# A nanobody against a Coriobacteriales XRE family regulator

The surface this nanobody covers is a mostly helical patch on an XRE family transcriptional regulator from Coriobacteriales. It combines a few nonpolar side chains with acidic and basic ones.

Target sequence: MLQLKRLRKERGMTAREMAAKLGMKADTYGKWEYGVNGMSIENVCAVADVLDVTLDELVGRPVSVSALAERKTYLTNLYERCEDGRRDTLIKTAESFAELDSLRQKGAR

Starting nanobody: EVQLVESGGGVVQPGGSLRLSCAASGFAISDFAMYWYRQAAGIERELIATIFRYSRNSYVDSVKGRFTISRDNSENTMYLQMNSLRAEDTGLYYCARNNPNRGGSLYWGQGTLVTVSS

The predicted pose of the binder on its target:
Amino acid sequence: MLQLKRLRKERGMTAREMAAKLGMKADTYGKWEYGVNGMSIENVCAVADVLDVTLDELVGRPVSVSALAERKTYLTNLYERCEDGRRDTLIKTAESFAELDSLRQKGAR
Amino acid sequence: EVQLVESGGGVVQPGGSLRLSCAASGFAISDFAMYWYRQAAGIERELIATIFRYSRNSYVDSVKGRFTISRDNSENTMYLQMNSLRAEDTGLYYCARNNPNRGGSLYWGQGTLVTVSS
């Protein structure tokens, strides 16, 4: 479902201001907000640009997470469960592994 | 910090041309919709042109066919090519971008003065 009205109001814009920025009549824009008329992809992109949102935000689509994003979240959760001293050790260990792998890549060349 | 600096204004005879520039800093102009506004004395600022990231540019009817908005992403600069200028085009010209931190407000430049006189 398009989030036009909500996103516009969050930005303090009137429908008239929105339509002016889009170069269209306010009545035509209002029909988009009420779902009376469909929007071309070009118009969806223009609206997203005026509102300064992603297309996913505009359509109200949940952003799916990748397996990498899930691993990063898991690692962050583990870090947050550690005491400060162990947190420092985790960071130091990660730095050491990254440095070792960088050196191996240079040496293999 | 977001900054917008307009330049290129001046005095021109009716039918003449000017090219306005809007040098942007603190953001990449390729990432945002950008606007040109103008203000004649005693009148509210009027939106005259919009450049979108992925859509055709839009113009108010009074400038359509005479003005062209464009940008050069490598110079981080937006332009307004103004042709066939009329006395009614006289005013202070501003470039603008959305200001997400101030709910619906815009970042503005200081403006550049265009005077069309016979």
């Amino acid at each position: 479902m398009l989030q036009l009205k909500r996103l516009r109001k969050e930005r303090g814009m009137t429908a008239r201001e929105m339509a002016a920025k889009l170069g269209m009549k306010a009545d035509t824009y209002g029909k988009w907000e009420y779902g009376v008329n469909g929007m071309s992809i070009e118009n969806v992109c223009a609206v997203a640009d005026v509102l300064d949102v992603t297309l996913d935000e505009l359509v109200g689509r949940p952003v799916s997470v990748s397996a990498l994003a899930e691993r990063k979240t898991y690692l962050t959760n583990l870090y947050e469960r550690c005491e400060d001293g162990r947190r420092d050790t985790l960071i130091k260990t990660a730095e050491s592994f990254a440095e070792l792998d960088s050196l191996r890549q240079k040496g293999a060349r | 910090e977001v900054q917008l600096v307009e330049s290129g204004g001046g005095v021109v005879q009716p039918g003449g041309s000017l090219r306005l520039s809007c040098a942007a800093s603190g953001f990449a102009i390729s990432d945002f919709a950008m606007y040109w506004y103008r203000q004649a004395a005693g009148i509210e600022r009027e939106l005259i042109a919009t450049i979108f990231r992925y859509s055709r540019n839009s113009y108010v009817d009074s400038v359509k066919g005479r003005f062209t908005i464009s940008r050069d992403n490598s110079e981080n600069t937006m332009y307004l090519q103004m042709n066939s200028l009329r006395a009614e085009d006289t005013g202070l010209y501003y470039c603008a971008r959305n200001n997400p931190n101030r709910g619906g407000s815009l970042y503005w430049g200081q403006g550049t003065l265009v005077t069309v006189s016979s």

Numbering runs sequentially along each chain and follows no antibody scheme. All structures and outcomes are computed rather than measured, with each replacement's effect inferred from how a model rates the predicted interface.

At the start, the binder's CDR2 lays Phe52 against target Leu22, Ala46 and Val50. In CDR1, Phe32, Ala33 and Tyr35 meet target Asp52, Asp49 and Lys21 respectively. Framework Leu47 covers target Ala20 and Lys21, while CDR3 reaches target Val50 and Arg11. Every replacement is made in the binder, and each variant is compared with the incumbent, the best design so far.

## 1. Position 53

The first variant changes arginine 53 to phenylalanine in CDR2. The arginine lies against target Asp49 and hydrogen bonds to it through its own backbone. Predicted binding is far weaker, and the starting design stays. No reliable pose emerges, but an aromatic ring is plausibly a poor substitute for a positive charge beside a carboxylate.

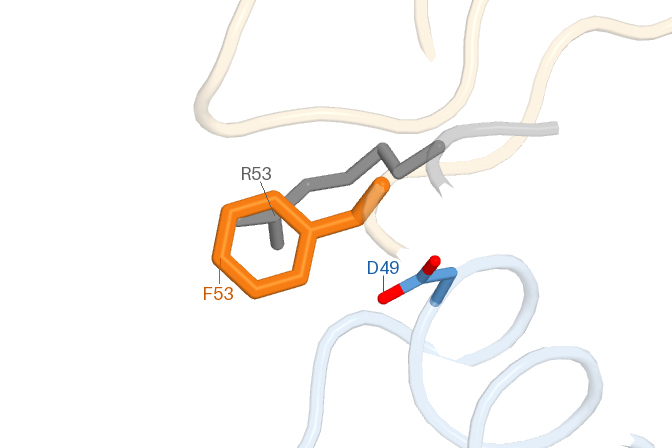
Arginine 53 to phenylalanine beside target Asp49, with the old side chain gray, the new one orange and the target residue blue. The close-ups each come from a single predicted structure, whose polar contacts are dashed; the text goes by what most predictions agree on, which may be fewer bonds.

## 2. Positions 32, 50, 56 and 98

Four replacements come together: phenylalanine 32 to serine, threonine 50 to aspartate, arginine 56 to lysine and asparagine 98 to valine. Phe32 rests on target Asp52, and the backbone of Arg56 bonds to target Glu42. Thr50 and Asn98 hydrogen bond to the target backbone at Lys21 and Val50 respectively.

The predicted effect is strongly negative, and the variant is dropped. It cannot be placed with confidence. Disturbing all three CDRs may remove too many supports, though no single replacement can be blamed.

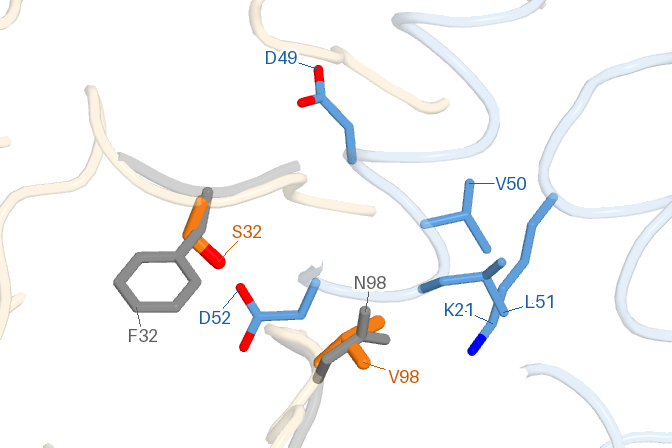
Asparagine 98 to valine and phenylalanine 32 to serine, laid onto the earlier pose near target Lys21, Val50 and Asp52.

## 3. Positions 53 and 56

This variant takes arginine 53 to glutamine and arginine 56 to leucine. These CDR2 residues make backbone hydrogen bonds to target Asp49 and Glu42 respectively. It is predicted to bind worse and is set aside. There is no dependable pose to inspect, but losing two positive charges beside acidic residues is a likely cost.

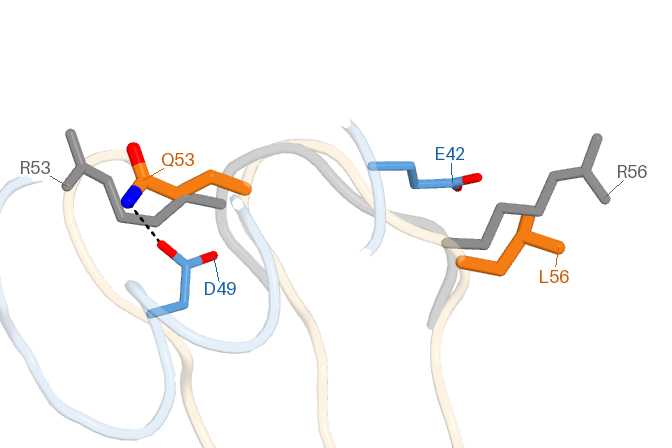
Arginine 53 to glutamine and arginine 56 to leucine, with target Glu42 and Asp49.

## 4. Positions 35 and 103

Next come tyrosine 35 to glycine in CDR1 and glycine 103 to aspartate in CDR3. The tyrosine leans on target Lys21, while the glycine grazes target Arg11 and Gly12. Predicted affinity decreases, so neither is kept. The pose is uncertain; removing the ring may leave target Lys21 uncovered, although the aspartate could also contribute.

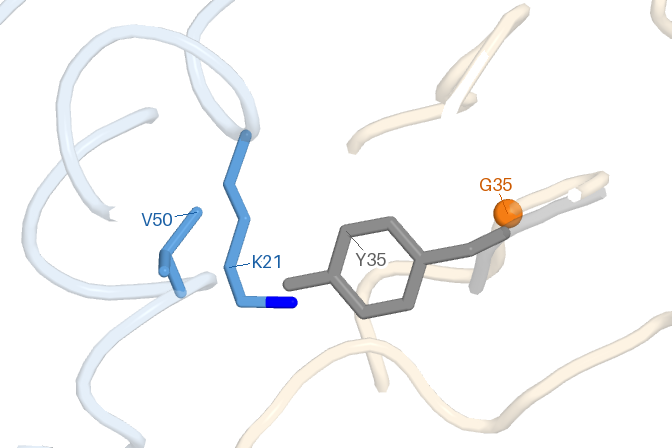
Tyrosine 35 to glycine, with target Lys21 and Val50.

## 5. Position 55

Serine 55 to histidine alters a CDR2 residue that sits against target Glu42 and hydrogen bonds to its backbone. Predicted binding is essentially unchanged, and the incumbent stays. Histidine still contacts that glutamate, but the serine's hydrogen bond disappears, as does the one from the binder's Arg56 backbone. Either these bonds are worth little or the ring's packing offsets their loss.

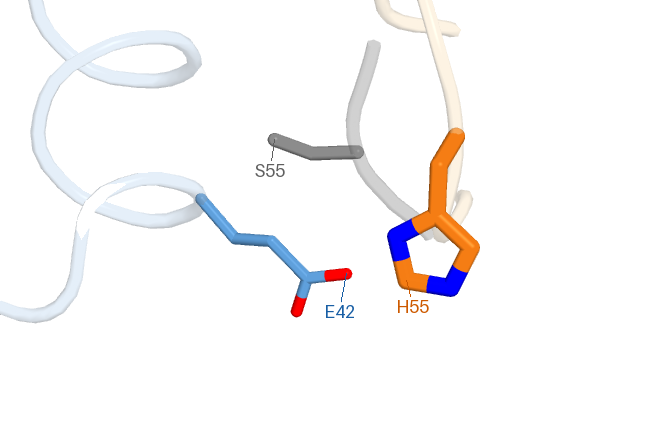
Serine 55 to histidine beside target Glu42, with the old binder laid onto the new pose.

## 6. Position 54

Also in CDR2, tyrosine 54 to valine replaces a ring that only brushes target Cys45 and Asp49. The replacement is predicted to boost binding, and this variant becomes the incumbent. Valine settles against target Cys45, suggesting that a compact side chain fits here more easily than a large aromatic one.

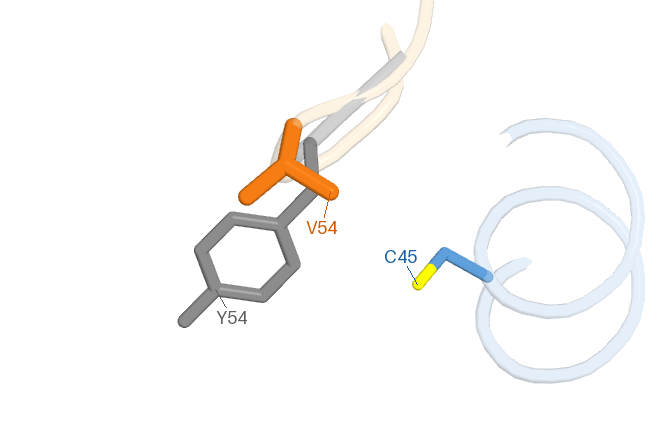
Tyrosine 54 to valine, with target Cys45.

## 7. Positions 32, 54, 55 and 103

The replacements are phenylalanine 32 to tyrosine, valine 54 to aspartate, serine 55 to glycine and glycine 103 to proline. Phe32 contacts target Asp52, and Val54 target Cys45. Ser55 now bonds to the target backbone at Glu42 and Ala46, while Gly103 skims target Glu10 and Arg11.

Predicted binding is weaker, and the incumbent stands. No trustworthy pose results. An aspartate near the target's acidic residues could be repelled, but its effect cannot be separated from the others.

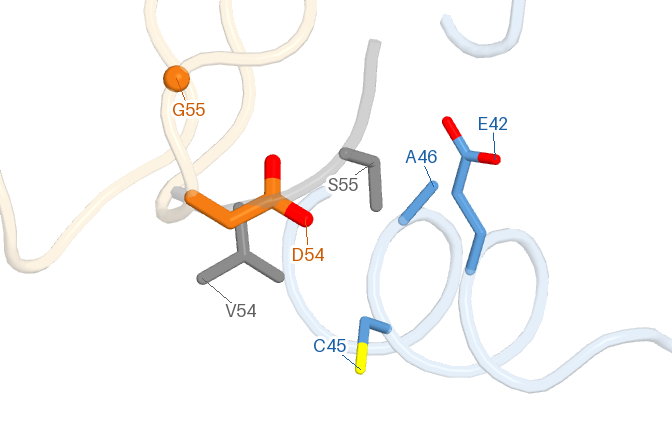
Serine 55 to glycine and valine 54 to aspartate, laid onto the earlier pose with target Glu42, Cys45 and Ala46.

## 8. Positions 56 and 58

This CDR2 variant pairs arginine 56 to lysine with serine 58 to valine. The arginine's backbone bonds to target Glu42, and the serine bonds to the backbone of target Lys21. Predicted affinity increases, and both replacements are carried forward.

Lysine preserves the backbone bond, while valine trades the serine's hydrogen bond for packing against target Leu22 and Gly23. Added nonpolar contact is a reasonable explanation, though neither replacement is tested alone.

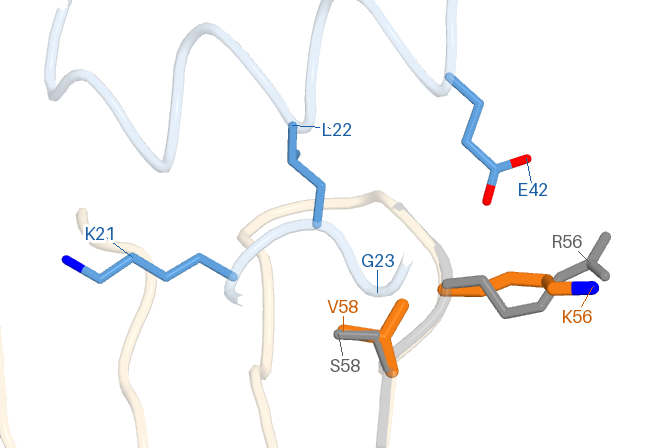
Serine 58 to valine and arginine 56 to lysine, with target Lys21, Leu22, Gly23 and Glu42.

## 9. Positions 35, 52, 55 and 104

Here tyrosine 35 to lysine joins phenylalanine 52 to tyrosine, serine 55 to tyrosine and glycine 104 to alanine. Tyr35 covers target Lys21, Phe52 meets target Leu22 and Ala46, and Ser55 engages target Glu42 and Ala46. Gly104 shares a backbone hydrogen bond with target Arg11.

The variant is predicted to bind far worse and is discarded. Without a credible pose, the reasons are conjecture: lysine may repel target Lys21, and the new tyrosines may crowd the helix around target Ala46.

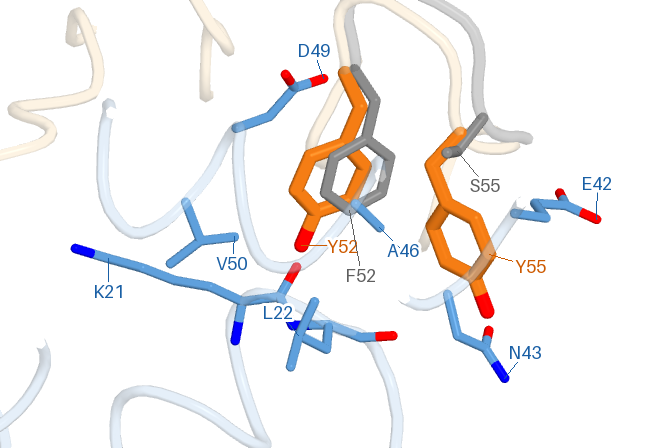
Phenylalanine 52 to tyrosine and serine 55 to tyrosine, laid onto the earlier pose near target Leu22, Glu42, Ala46 and Val50.

## 10. Position 100

In CDR3, proline 100 to arginine changes a residue in glancing contact with target Asp52. The predicted effect is positive, giving a new incumbent. Arginine lies against that aspartate and forms a salt bridge with it, and the binder's Asn98 now packs there too. The charge pairing probably outweighs the accompanying loss of the backbone bond between binder Gly104 and target Arg11.

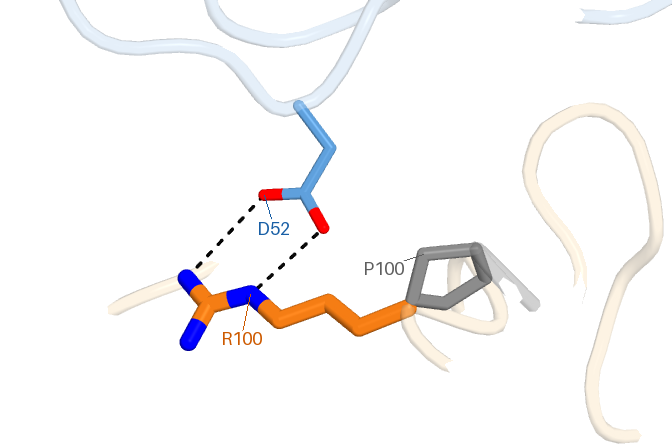
Proline 100 to arginine, with target Asp52.

## 11. Position 103

Glycine 103 to proline now appears alone, at a CDR3 site that scarcely reaches target Arg11. Predicted binding is stronger, and the proline is retained. Its ring rests on that arginine and may also stiffen the loop. The same replacement was part of variant 7, which shows how little a combined result says about each member.

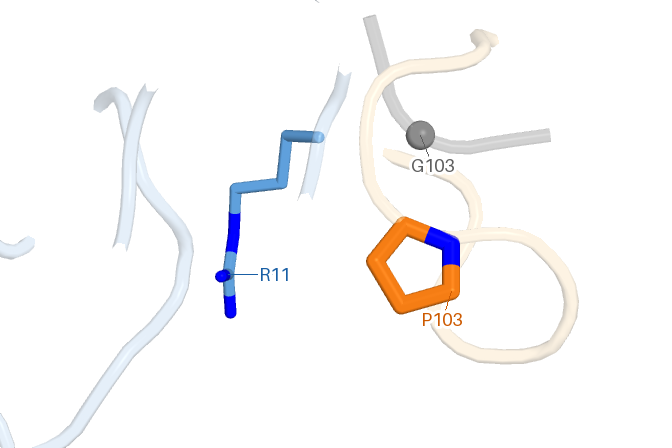
Glycine 103 to proline, with target Arg11.

## 12. Positions 35, 52, 58 and 104

This variant combines tyrosine 35 to arginine, phenylalanine 52 to serine, valine 58 to threonine and glycine 104 to valine. Tyr35 lies on target Lys21, Phe52 on target Leu22, Ala46 and Val50, and Val58 on target Leu22 and Gly23. Gly104 lightly touches target Arg11 and Met13.

Predicted affinity decreases sharply, leaving the incumbent in place. The binder has no well-defined pose. Serine and threonine would probably cover the nonpolar patch poorly, and arginine would bring positive charge near target Lys21.

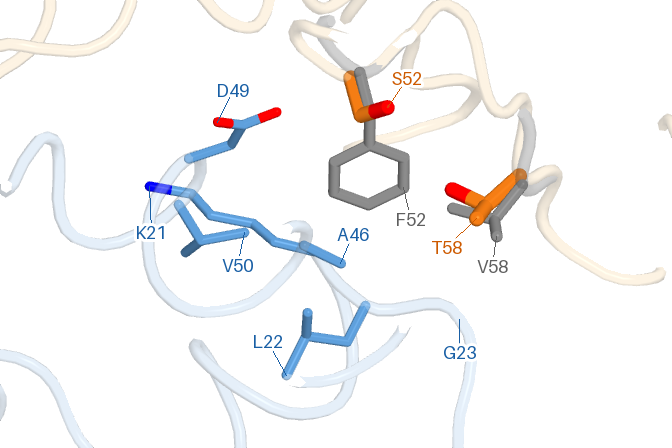
Phenylalanine 52 to serine and valine 58 to threonine, laid onto the earlier pose near target Leu22, Gly23, Ala46 and Val50.

## 13. Positions 54, 55, 56 and 101

The changes are valine 54 to serine, serine 55 to glycine, lysine 56 to arginine and asparagine 101 to aspartate. Val54 touches target Cys45, Ser55 contacts target Glu42 and Ala46, and the Lys56 backbone bonds to that same glutamate. Asn101 has no consistent target partner.

Together they are predicted to boost binding, and all four enter the incumbent. Arg56 now packs against target Glu42 and makes a salt bridge with it. Ser54 only grazes target Asp49, and neither Gly55 nor Asp101 holds a steady contact. The starting design had Arg56 without this bridge, so smaller neighbors may let the arginine reach its partner, although no variant isolates that effect.

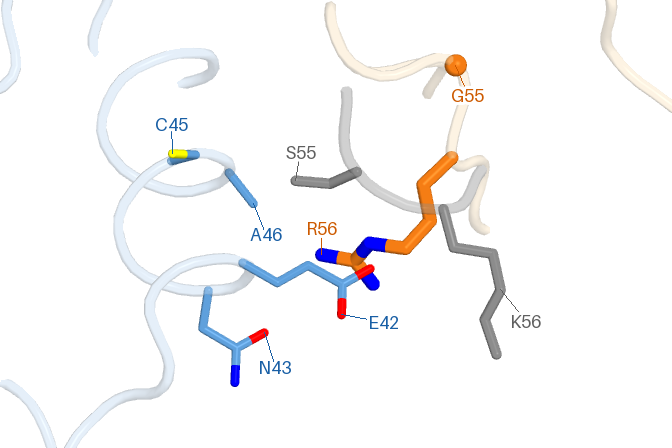
Lysine 56 to arginine and serine 55 to glycine, with target Glu42, Asn43, Cys45 and Ala46.

## 14. Position 100

Arginine 100 to leucine replaces the CDR3 side chain that packs and pairs with target Asp52. Predicted binding is much weaker, so arginine stays. Leucine still touches the aspartate but cannot form a salt bridge. Together with variant 10, this suggests that charge matters here more than contact alone.

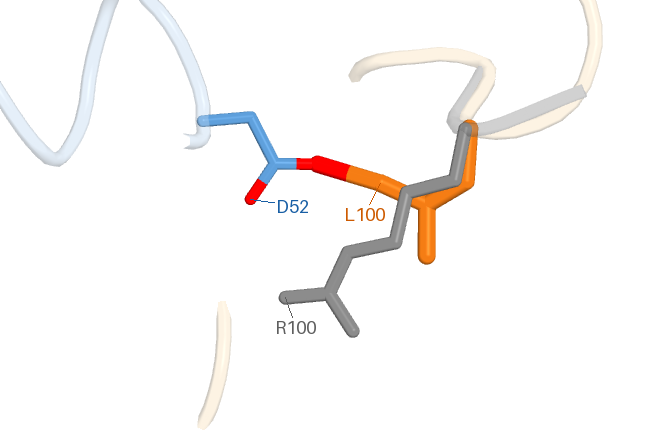
Arginine 100 to leucine, with target Asp52.

## 15. Position 54

Serine 54 to tyrosine restores the starting residue where serine makes only marginal contact with target Asp49. The predicted effect is negative, and serine is kept. Tyrosine makes the same marginal contact, so the contacts do not explain the difference. Since valine also outranks tyrosine here, bulk may be awkward for this loop.

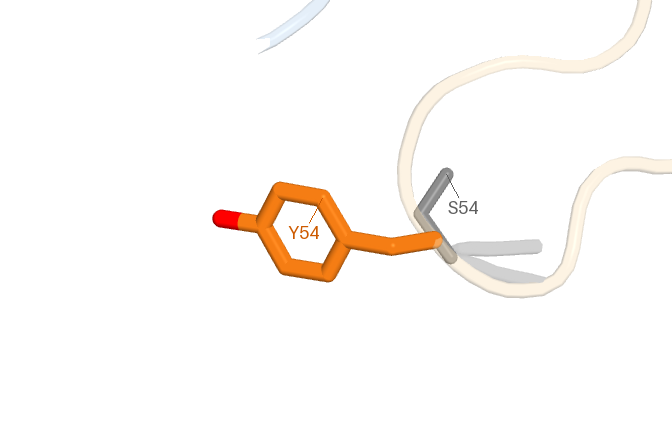
Serine 54 to tyrosine, with no target residue close enough to be drawn.

## 16. Position 35

Tyrosine 35 to arginine, this time alone, replaces the CDR1 ring lying on target Lys21. It is predicted to diminish binding greatly and is not adopted. Arginine still packs against the lysine, but the two positive charges sit close together. Repulsion is the likely cost, perhaps along with the loss of the ring's shape.

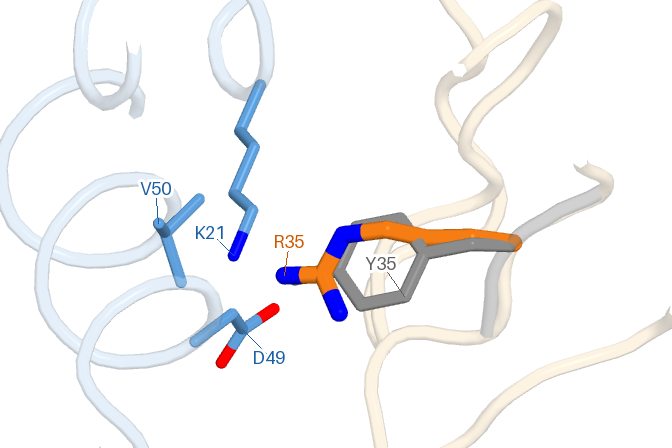
Tyrosine 35 to arginine near target Lys21, Asp49 and Val50, with the old binder laid onto the new pose.

## 17. Positions 32, 35, 104 and 106

This variant carries phenylalanine 32 to arginine, tyrosine 35 to phenylalanine, glycine 104 to lysine and leucine 106 to isoleucine. The two rings rest on target Asp52 and Lys21 respectively. Gly104 just brushes target Arg11, as Leu106 does target Lys21.

It is predicted to bind worse, and the incumbent holds. Arg32 forms a salt bridge with target Asp52, Phe35 stays on target Lys21, and Lys104 lies against target Glu10 and Arg11. Ile106 has no stable contact, and the binder's Asn98 loses a hydrogen bond to the backbone of target Asp49. That loss may contribute; in any case, a new salt bridge does not guarantee a net gain.

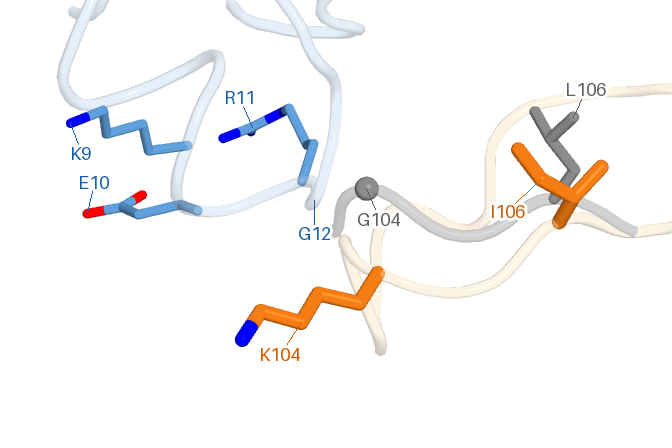
Glycine 104 to lysine and leucine 106 to isoleucine near target Glu10 and Arg11, with the old binder laid onto the new pose.

## 18. Position 35

Tyrosine 35 to aspartate puts an acidic side chain where the ring meets target Lys21. Predicted affinity decreases steeply, and tyrosine remains. Aspartate does form a salt bridge with the lysine, but the pose shifts and binder Thr50 loses its bond to that residue's backbone. With both charges faring badly, the position probably needs the ring's broad packing surface.

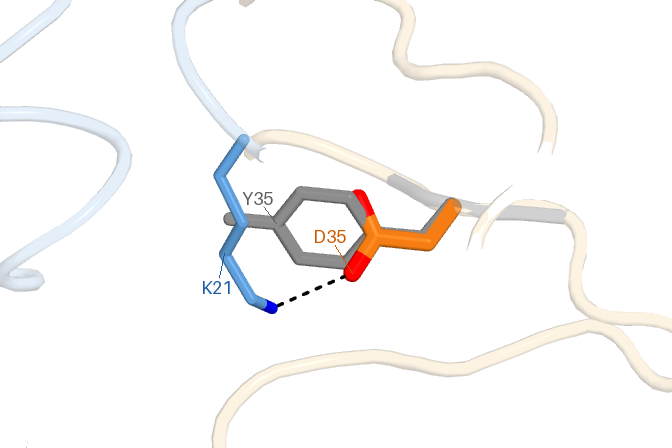
Tyrosine 35 to aspartate beside target Lys21, with the old binder laid onto the new pose.

## The resulting design and what the target favors

The best design is variant 13, which is predicted to bind far better than the start and has a confidently modelled interface. It differs from the start by Ser54, Gly55, Val58, Arg100, Asp101 and Pro103.

Final nanobody: EVQLVESGGGVVQPGGSLRLSCAASGFAISDFAMYWYRQAAGIERELIATIFRSGRNVYVDSVKGRFTISRDNSENTMYLQMNSLRAEDTGLYYCARNNRDRPGSLYWGQGTLVTVSS

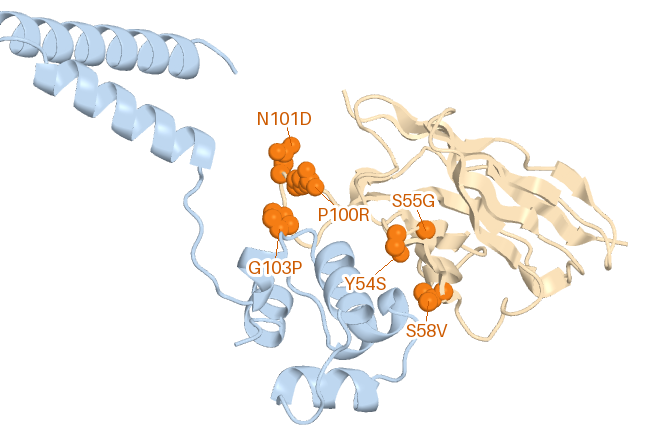
The whole final complex, with the target pale blue, the binder pale orange and the side chains that differ from the start as orange spheres.

The predictions favor nonpolar cover for target Leu22 and Ala46, supplied by binder Phe52 with Val58 alongside, though both positions are varied only in combination. They also favor arginines facing the acidic residues: binder Arg53 at target Asp49, Arg100 at target Asp52 and, less certainly, Arg56 at target Glu42. Against the basic residues they favor packing, with binder Tyr35 on target Lys21 and Pro103 on target Arg11. The binder's Thr50 and Asn98 add hydrogen bonds to the target backbone, and its position 54 does better with a compact side chain.

The changes to avoid, by these predictions, are a charge of either sign at binder position 35, tyrosine at 54, and nonpolar replacements for the arginines at 53 and 100.